Editing a nanobody against a DUF4348 protein

The target is a DUF4348 domain-containing protein from Balneolaceae, possibly just one domain of it. The site lies mostly on its beta strands, where hydrophobic and charged side chains mix.

Target sequence: MRYFPIIILILFQTATAQTSDGTEVIQAVLDADQIENYLHLDLPERTPLYLLKNKFVDETVDLSVKGQKVLLIEEESDSVKNYIQFLDLDIGEDKAEFELYYKMENMLIKGRLKRLDGQWQVDAIEDIIEF

Starting nanobody: EVQLAESGGGLVEPGGSLRLSCAASGRISDDISMGWGRQAPGKQRELVATILKYDFKAYVDSVKGRFTISRDNAKNTVYLQMNSLKPEDTAVYYCNAGPRGSLFGGDPSWGQGTQVTVSS

Structure prediction before any mutation:
Amino acid sequence: MRYFPIIILILFQTATAQTSDGTEVIQAVLDADQIENYLHLDLPERTPLYLLKNKFVDETVDLSVKGQKVLLIEEESDSVKNYIQFLDLDIGEDKAEFELYYKMENMLIKGRLKRLDGQWQVDAIEDIIEF
Amino acid sequence: EVQLAESGGGLVEPGGSLRLSCAASGRISDDISMGWGRQAPGKQRELVATILKYDFKAYVDSVKGRFTISRDNAKNTVYLQMNSLKPEDTAVYYCNAGPRGSLFGGDPSWGQGTQVTVSS
């Protein structure tokens, strides 16, 4: 333990590639044009955006879209409609897959990502189901 | 290749209930998406409900709160419980299995469907 350089401990917290990859993958999904176009963040009823906490999304995520912080909710709600629920998130070394539900649009989206030059990006949207 | 057979349709008064069943001729599992679609006379087929892996369920807005999709893997059966039926629910109801419960999946095996008629 170094003599009061807490900054180095913060670097150790980000050293777990799997935890960092989880947040980076989710951030890349939210930033993708194919997803962002459905969020309509320029409308008052579309901010703030929430994520539902579950086994894929916990309180350690720190996410933003278009400069606005993404907030967490603990459980499904009929009164909070502007939320995304990740239904599946499978992160490999250089490829990932996701499935999400966007409550505001009543929409299911499935897609995949690739890691290019150390950065995650959406490679394809495989399916969109709008109810 | 899963073969699907719908049953449970009929004539019912507005406000009534029906339970549709979809028997599968092969093992269904939590990994297989199942769904119900319907087609009213003169209209395009629409997705009504889907049940995904981990039992996530989604519905078209017009049936939310009235219809419930469920499955029983031990019986290889998917159900659609339809309550508070309205004349607008009149249609032939179809069940589907495949990736995402899609009505338009690769080689969709559509049964002949089951007629639901809601009439006073």

Numbering is sequential along each chain, not by an antibody scheme. All structures and outcomes here are computed predictions, not measurements. Each mutant is compared with the parent sequence, meaning the best design so far, and every edit is on the binder.

1. A58V changes a CDR2 alanine that touches target Phe131. Predicted affinity increases, and this mutant becomes the parent sequence. Valine keeps Phe131 and also reaches target Tyr101 and Leu108, the latter no longer touched by binder Phe56. Its branched side chain probably fills a hydrophobic gap.

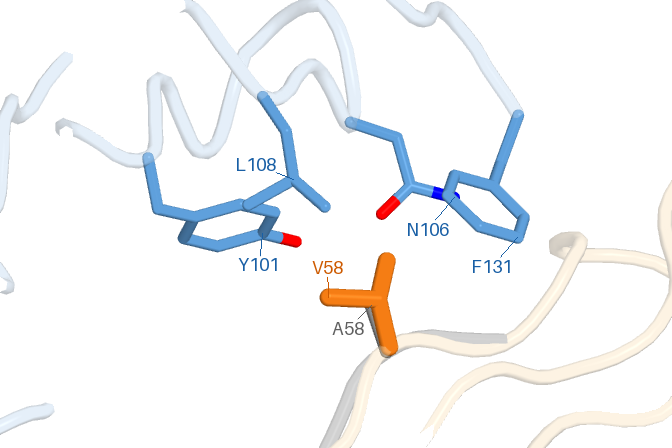
A58V beside target Tyr101, Asn106, Leu108 and Phe131, with the old side chain gray, the new one orange and target residues blue. Here and below, any dashes link polar atoms that lie close in one sampled model; some don't hold up in repeat predictions, and the text doesn't count them.

2. F56M, Y59F and R100V come together. In CDR2, Phe56 rests against target Gln85, Leu87 and Tyr101, and Tyr59 hydrogen-bonds through its backbone to target Asn106. In CDR3, Arg100 touches target Lys110 and forms a salt bridge with Glu99. The predicted effect is strongly unfavorable. Met56 and Phe59 keep their partners, but Val100 only grazes Glu99. Binder Phe104 gains contacts, while Thr50 and Val58 lose hydrophobic ones. No single edit can be blamed.

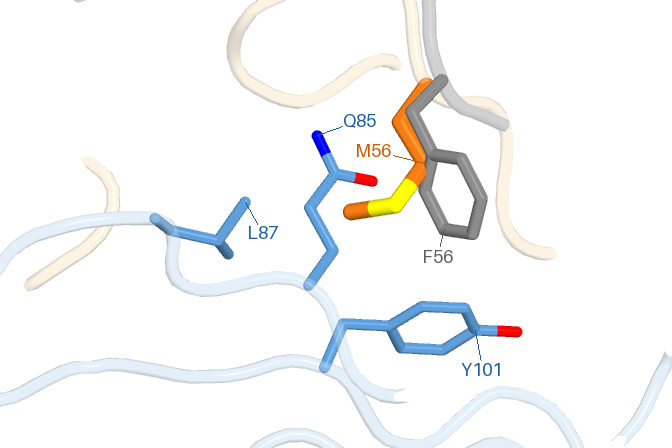
F56M near target Gln85, Leu87 and Tyr101, with the old binder laid onto the new pose.

3. Y54H replaces a CDR2 tyrosine that just brushes target Leu87. The edit makes predicted binding essentially no different, so the parent sequence stays. Histidine finds no steady partner, suggesting that the tyrosine contributes little. Binder Arg100 now sits near the like charge of target Lys110.

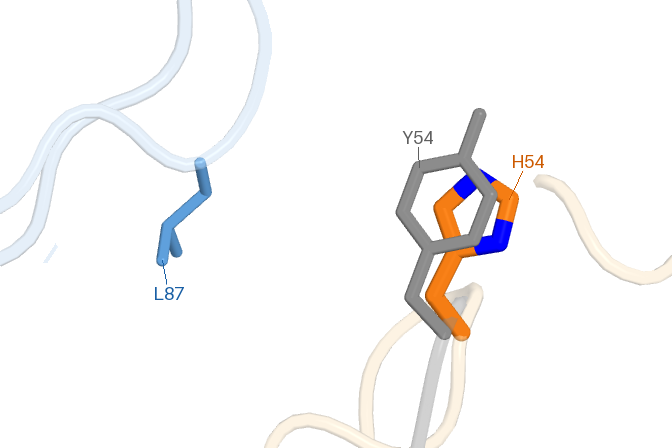
Y54H near target Leu87.

4. F56V shrinks the side chain lying against target Gln85, Leu87 and Tyr101. Under this edit, modeled affinity moves downward. Valine retains only Leu87, and binder Val58 loses target Leu108. Although binder Tyr54 settles against Leu87, valine seems too short to cover the patch.

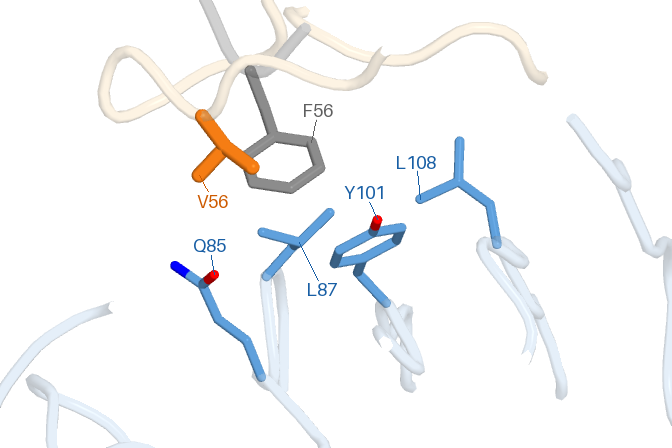
F56V with target Gln85, Leu87, Tyr101 and Leu108.

5. Y59R changes the residue whose backbone bonds to target Asn106. With it installed, the nanobody is predicted to be a roughly equivalent binder, and the edit is not kept. The hydrogen bond survives, as it did with phenylalanine, presumably because it needs no particular side chain.

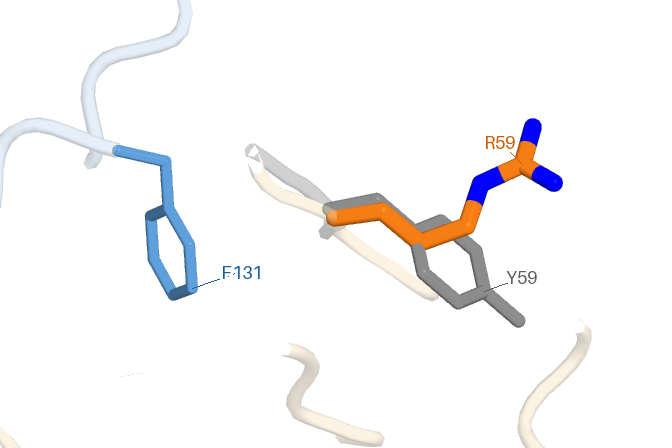
Y59R near target Phe131.

6. F56W enlarges the ring that meets target Gln85, Leu87 and Tyr101. Predicted affinity drops sharply relative to the parent sequence. The mutant has no reliable modeled placement, so its contacts cannot be read. Tryptophan may be too bulky here.

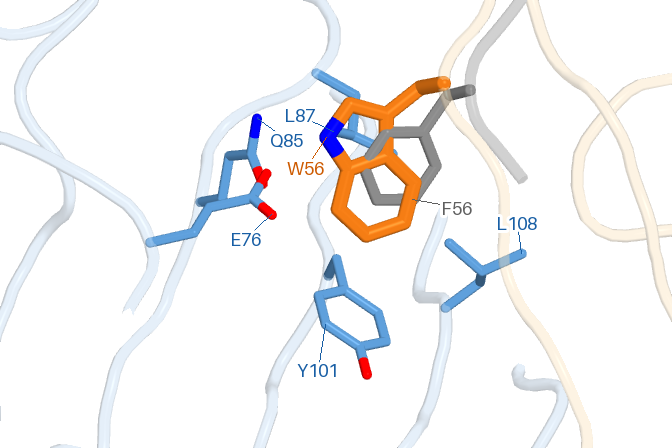
F56W with target Glu76, Gln85, Leu87, Tyr101 and Leu108.

7. V58M lengthens the side chain nestled against target Tyr101, Leu108 and Phe131. The computed effect is unfavorable for binding. Methionine keeps these partners, but binder Thr50 loses Phe131. A longer, more flexible chain may disturb its neighbors, so hydrophobicity alone seems insufficient.

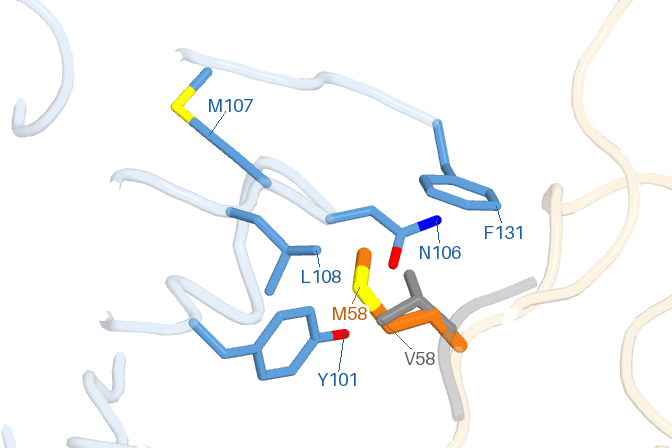
V58M among target Tyr101, Asn106, Met107, Leu108 and Phe131.

8. R100N removes the arginine that touches target Lys110 and pairs with Glu99. It makes predicted binding stronger and joins the parent sequence. Asparagine has no steady target contact, but binder Lys53 takes over the Glu99 salt bridge and leans against target Asp88. Arginine's proximity to positively charged Lys110 may have offset the value of its salt bridge.

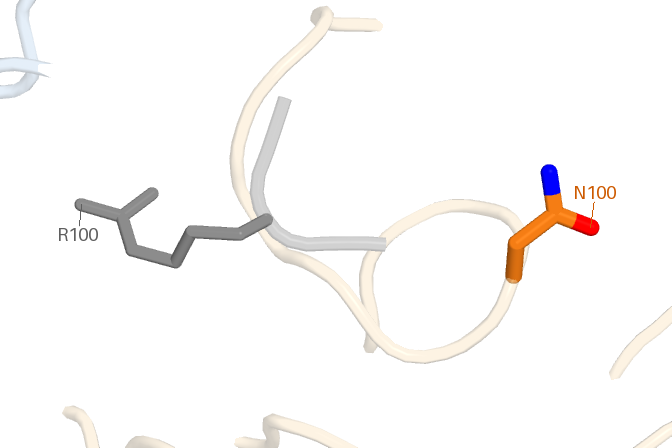
R100N, with the old binder laid onto the new pose and no target residue close enough to draw.

9. T50V, Y54M and F56W all fall in CDR2. Thr50 touches target Phe131, Tyr54 skims Leu87, and Phe56 covers Gln85, Leu87 and Tyr101. Under these edits, modeled affinity moves far downward, and no dependable pose emerges. F56W did similar damage alone and is the likeliest cause, leaving the other two edits unjudged.

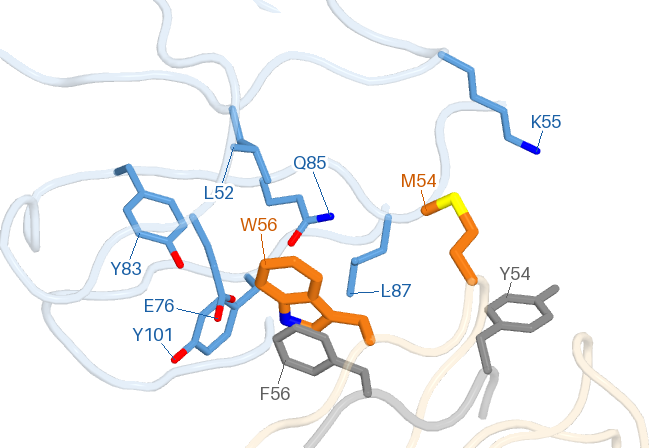
F56W and Y54M with target residues including Tyr83, Gln85, Leu87 and Tyr101.

10. G105R replaces a CDR3 glycine whose backbone hydrogen-bonds to target Asp127. The mutant is expected to be an inferior binder. Arginine forms a salt bridge with Asp127, touches target Ile128 and bonds to its backbone. However, binder Lys53 loses target Glu99, and binder Phe104 loses target Ile129. The new contacts may not repay the disturbance to the loop.

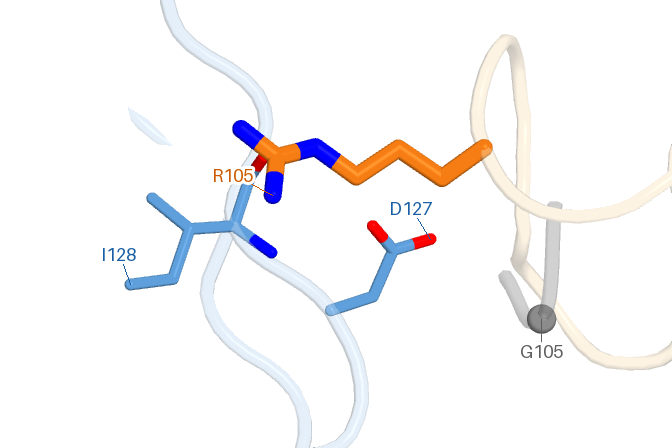
G105R beside target Asp127 and Ile128, with the old binder laid onto the new pose.

11. I32T in CDR1, Y54D in CDR2 and P108L in CDR3 come together. Of the old residues, only Tyr54 reaches the target, lightly, at Leu87. Predicted affinity increases, and all three edits enter the parent sequence. None of the new residues makes steady contact. Elsewhere, binder Val60 gains target Phe131 and binder Leu103 gains target Ile129, while the Lys53 bridge to target Glu99 disappears. The benefit may be indirect, through loop positioning, and cannot be assigned to one edit.

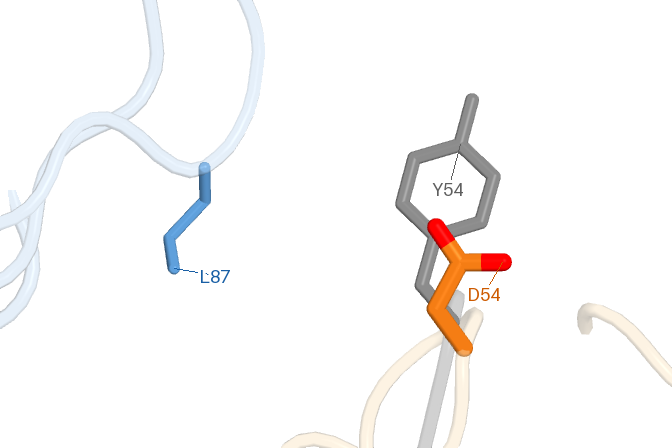
Y54D near target Leu87.

12. S33P changes a CDR1 serine with no steady target contact. The predicted effect is unfavorable. Proline also lacks a partner, so contacts do not explain the result.

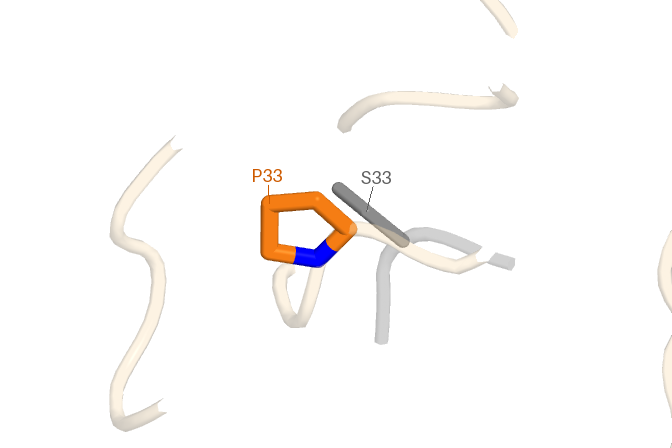
S33P, with no target residue close enough to draw.

13. S33P is now combined with F104L and G105D. Ser33 has no steady partner, CDR3's Phe104 spans target Glu99, Leu108, Ile109, Lys110, Asp127 and Ile129, and Gly105 bonds to Asp127. The edits leave predicted binding about the same and are not kept. Leu104 retains only Asp127 and Ile129, while Pro33 and Asp105 make no steady contact. New polar links may compensate: binder Asp54 to target Lys55, binder Gly101 to target Lys110, and binder Ser102 to target Asp127.

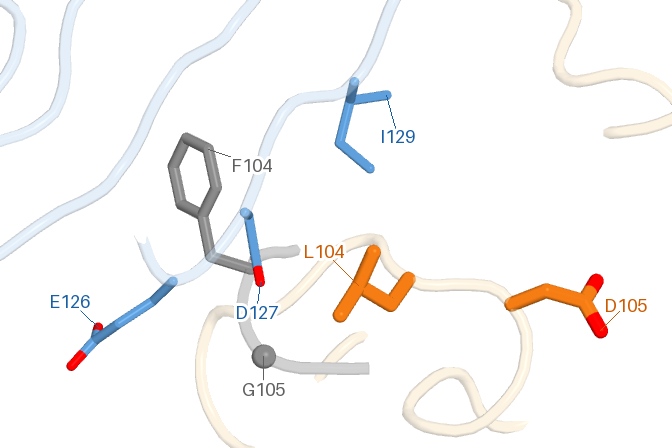
F104L and G105D near target Glu126, Asp127 and Ile129, with the old binder laid onto the new pose.

14. F56Q, F104Y and G105R alter the ring on target Gln85, Leu87 and Tyr101, the ring spanning target Leu108 to Lys110 and Ile129, and the glycine bonded to Asp127. Under these edits, computed affinity falls steeply, with no trustworthy pose. Making both hydrophobic contacts more polar could be costly, but G105R was already unfavorable alone, and the effects cannot be separated.

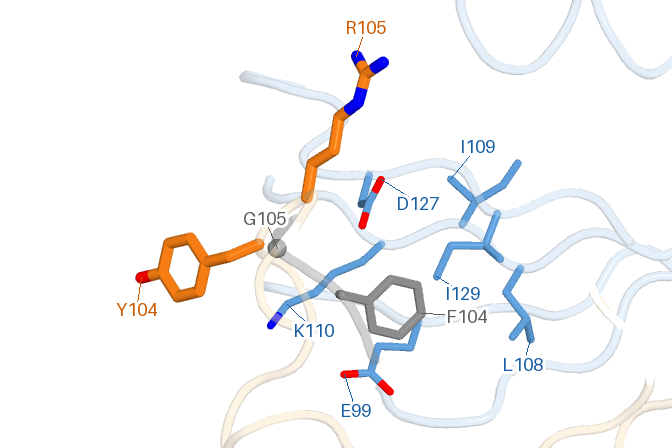
F104Y and G105R with target Glu99, Leu108, Ile109, Lys110, Asp127 and Ile129, the mutant laid onto the earlier design's pose.

15. D107N neutralizes a CDR3 aspartate that has no steady target contact. With it installed, the nanobody is predicted to bind less well. Asparagine makes no steady contact either, so the interface offers no explanation.

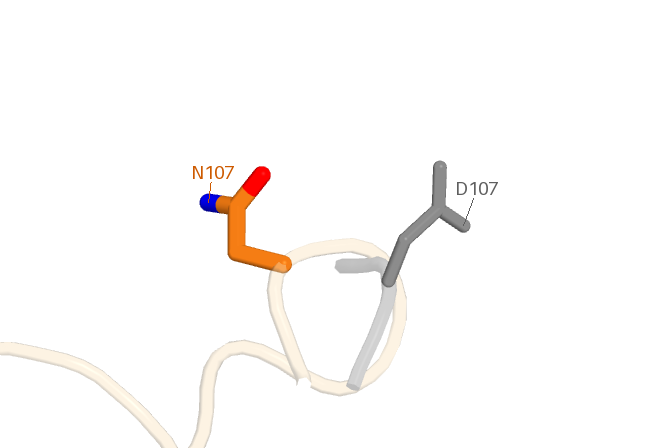
D107N, with no target residue close enough to draw.

16. F104S removes the ring covering target Glu99, Leu108, Ile109, Lys110, Asp127 and Ile129. Predicted affinity decreases. Serine hydrogen-bonds to Asp127, while binder Gly105 loses its own bond there. Binder Leu103 takes up target Leu108 and Lys110, but apparently cannot replace the ring's broad coverage.

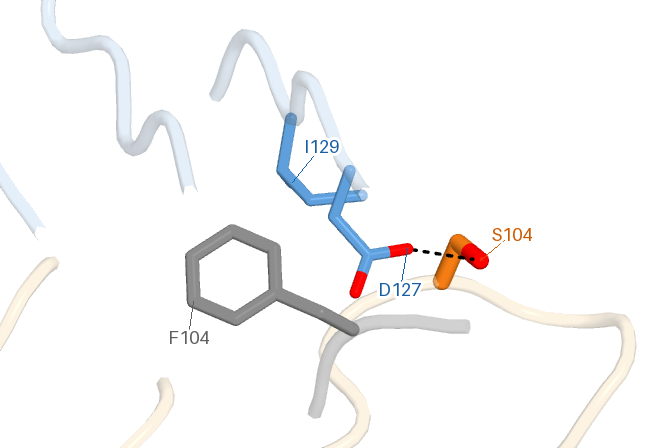
F104S near target Asp127 and Ile129, with the old binder laid onto the new pose.

17. F104N puts an amide in place of that same broadly contacting ring. The modeled effect is unfavorable for binding. Asparagine touches only target Ile129, and although binder Leu103 reaches target Asp127, Gly105 again loses its hydrogen bond. Small polar side chains appear to leave too much of this surface uncovered.

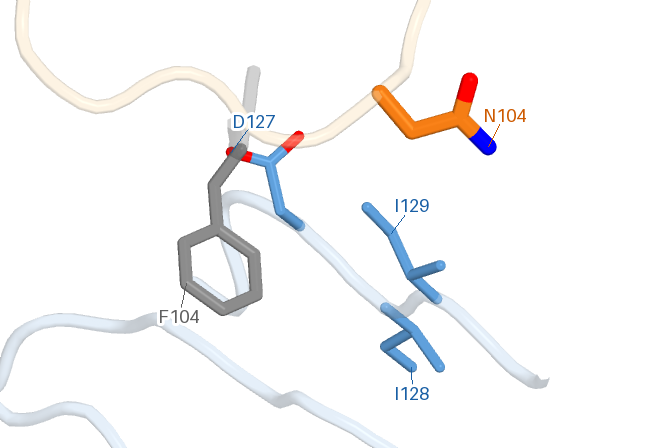
F104N near target Asp127, Ile128 and Ile129, with the old binder laid onto the new pose.

The best design is mutant 11, carrying I32T, Y54D, A58V, R100N and P108L. It has a confidently modeled interface and is predicted to bind far better than the starting nanobody.

Final sequence: EVQLAESGGGLVEPGGSLRLSCAASGRISDDTSMGWGRQAPGKQRELVATILKDDFKVYVDSVKGRFTISRDNAKNTVYLQMNSLKPEDTAVYYCNAGPNGSLFGGDLSWGQGTQVTVSS

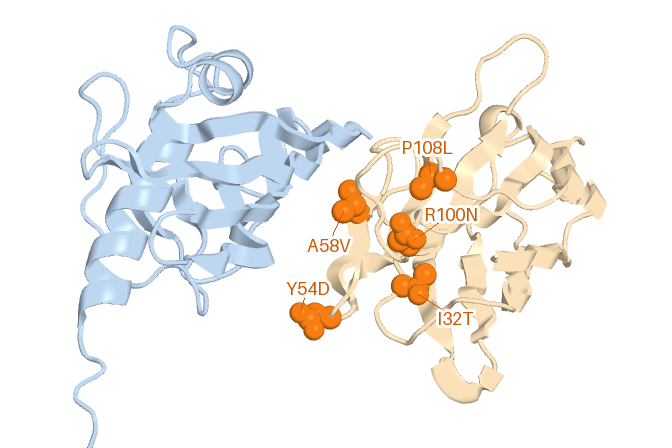
The final complex, with the target pale blue, the binder pale orange and side chains that differ from the start as orange spheres.

The predictions favor well-fitted hydrophobic side chains at three binder positions. Phenylalanine at 56 covers target Gln85, Leu87 and Tyr101, where valine seems too small and tryptophan too large. Valine at 58 suits target Tyr101, Leu108 and Phe131 better than alanine or methionine. Phenylalanine at 104 spans the patch around target Leu108, Lys110 and Ile129, with leucine tolerated in one combination. Binder Leu47, Thr50, Leu52, Val60 and Leu103 extend this packing.

Around these sit polar links: binder Lys53 to target Asp88, the Tyr59 backbone and Asp61 to target Asn106, and the Gly105 backbone to target Asp127. Positions 54 and 59 appear more forgiving. The predictions favor keeping binder Ser33 and Asp107, despite their lack of steady contacts, and avoiding small polar residues at 104. They also disfavor arginine at 105 and prefer asparagine to arginine at 100, even though each arginine makes a salt bridge.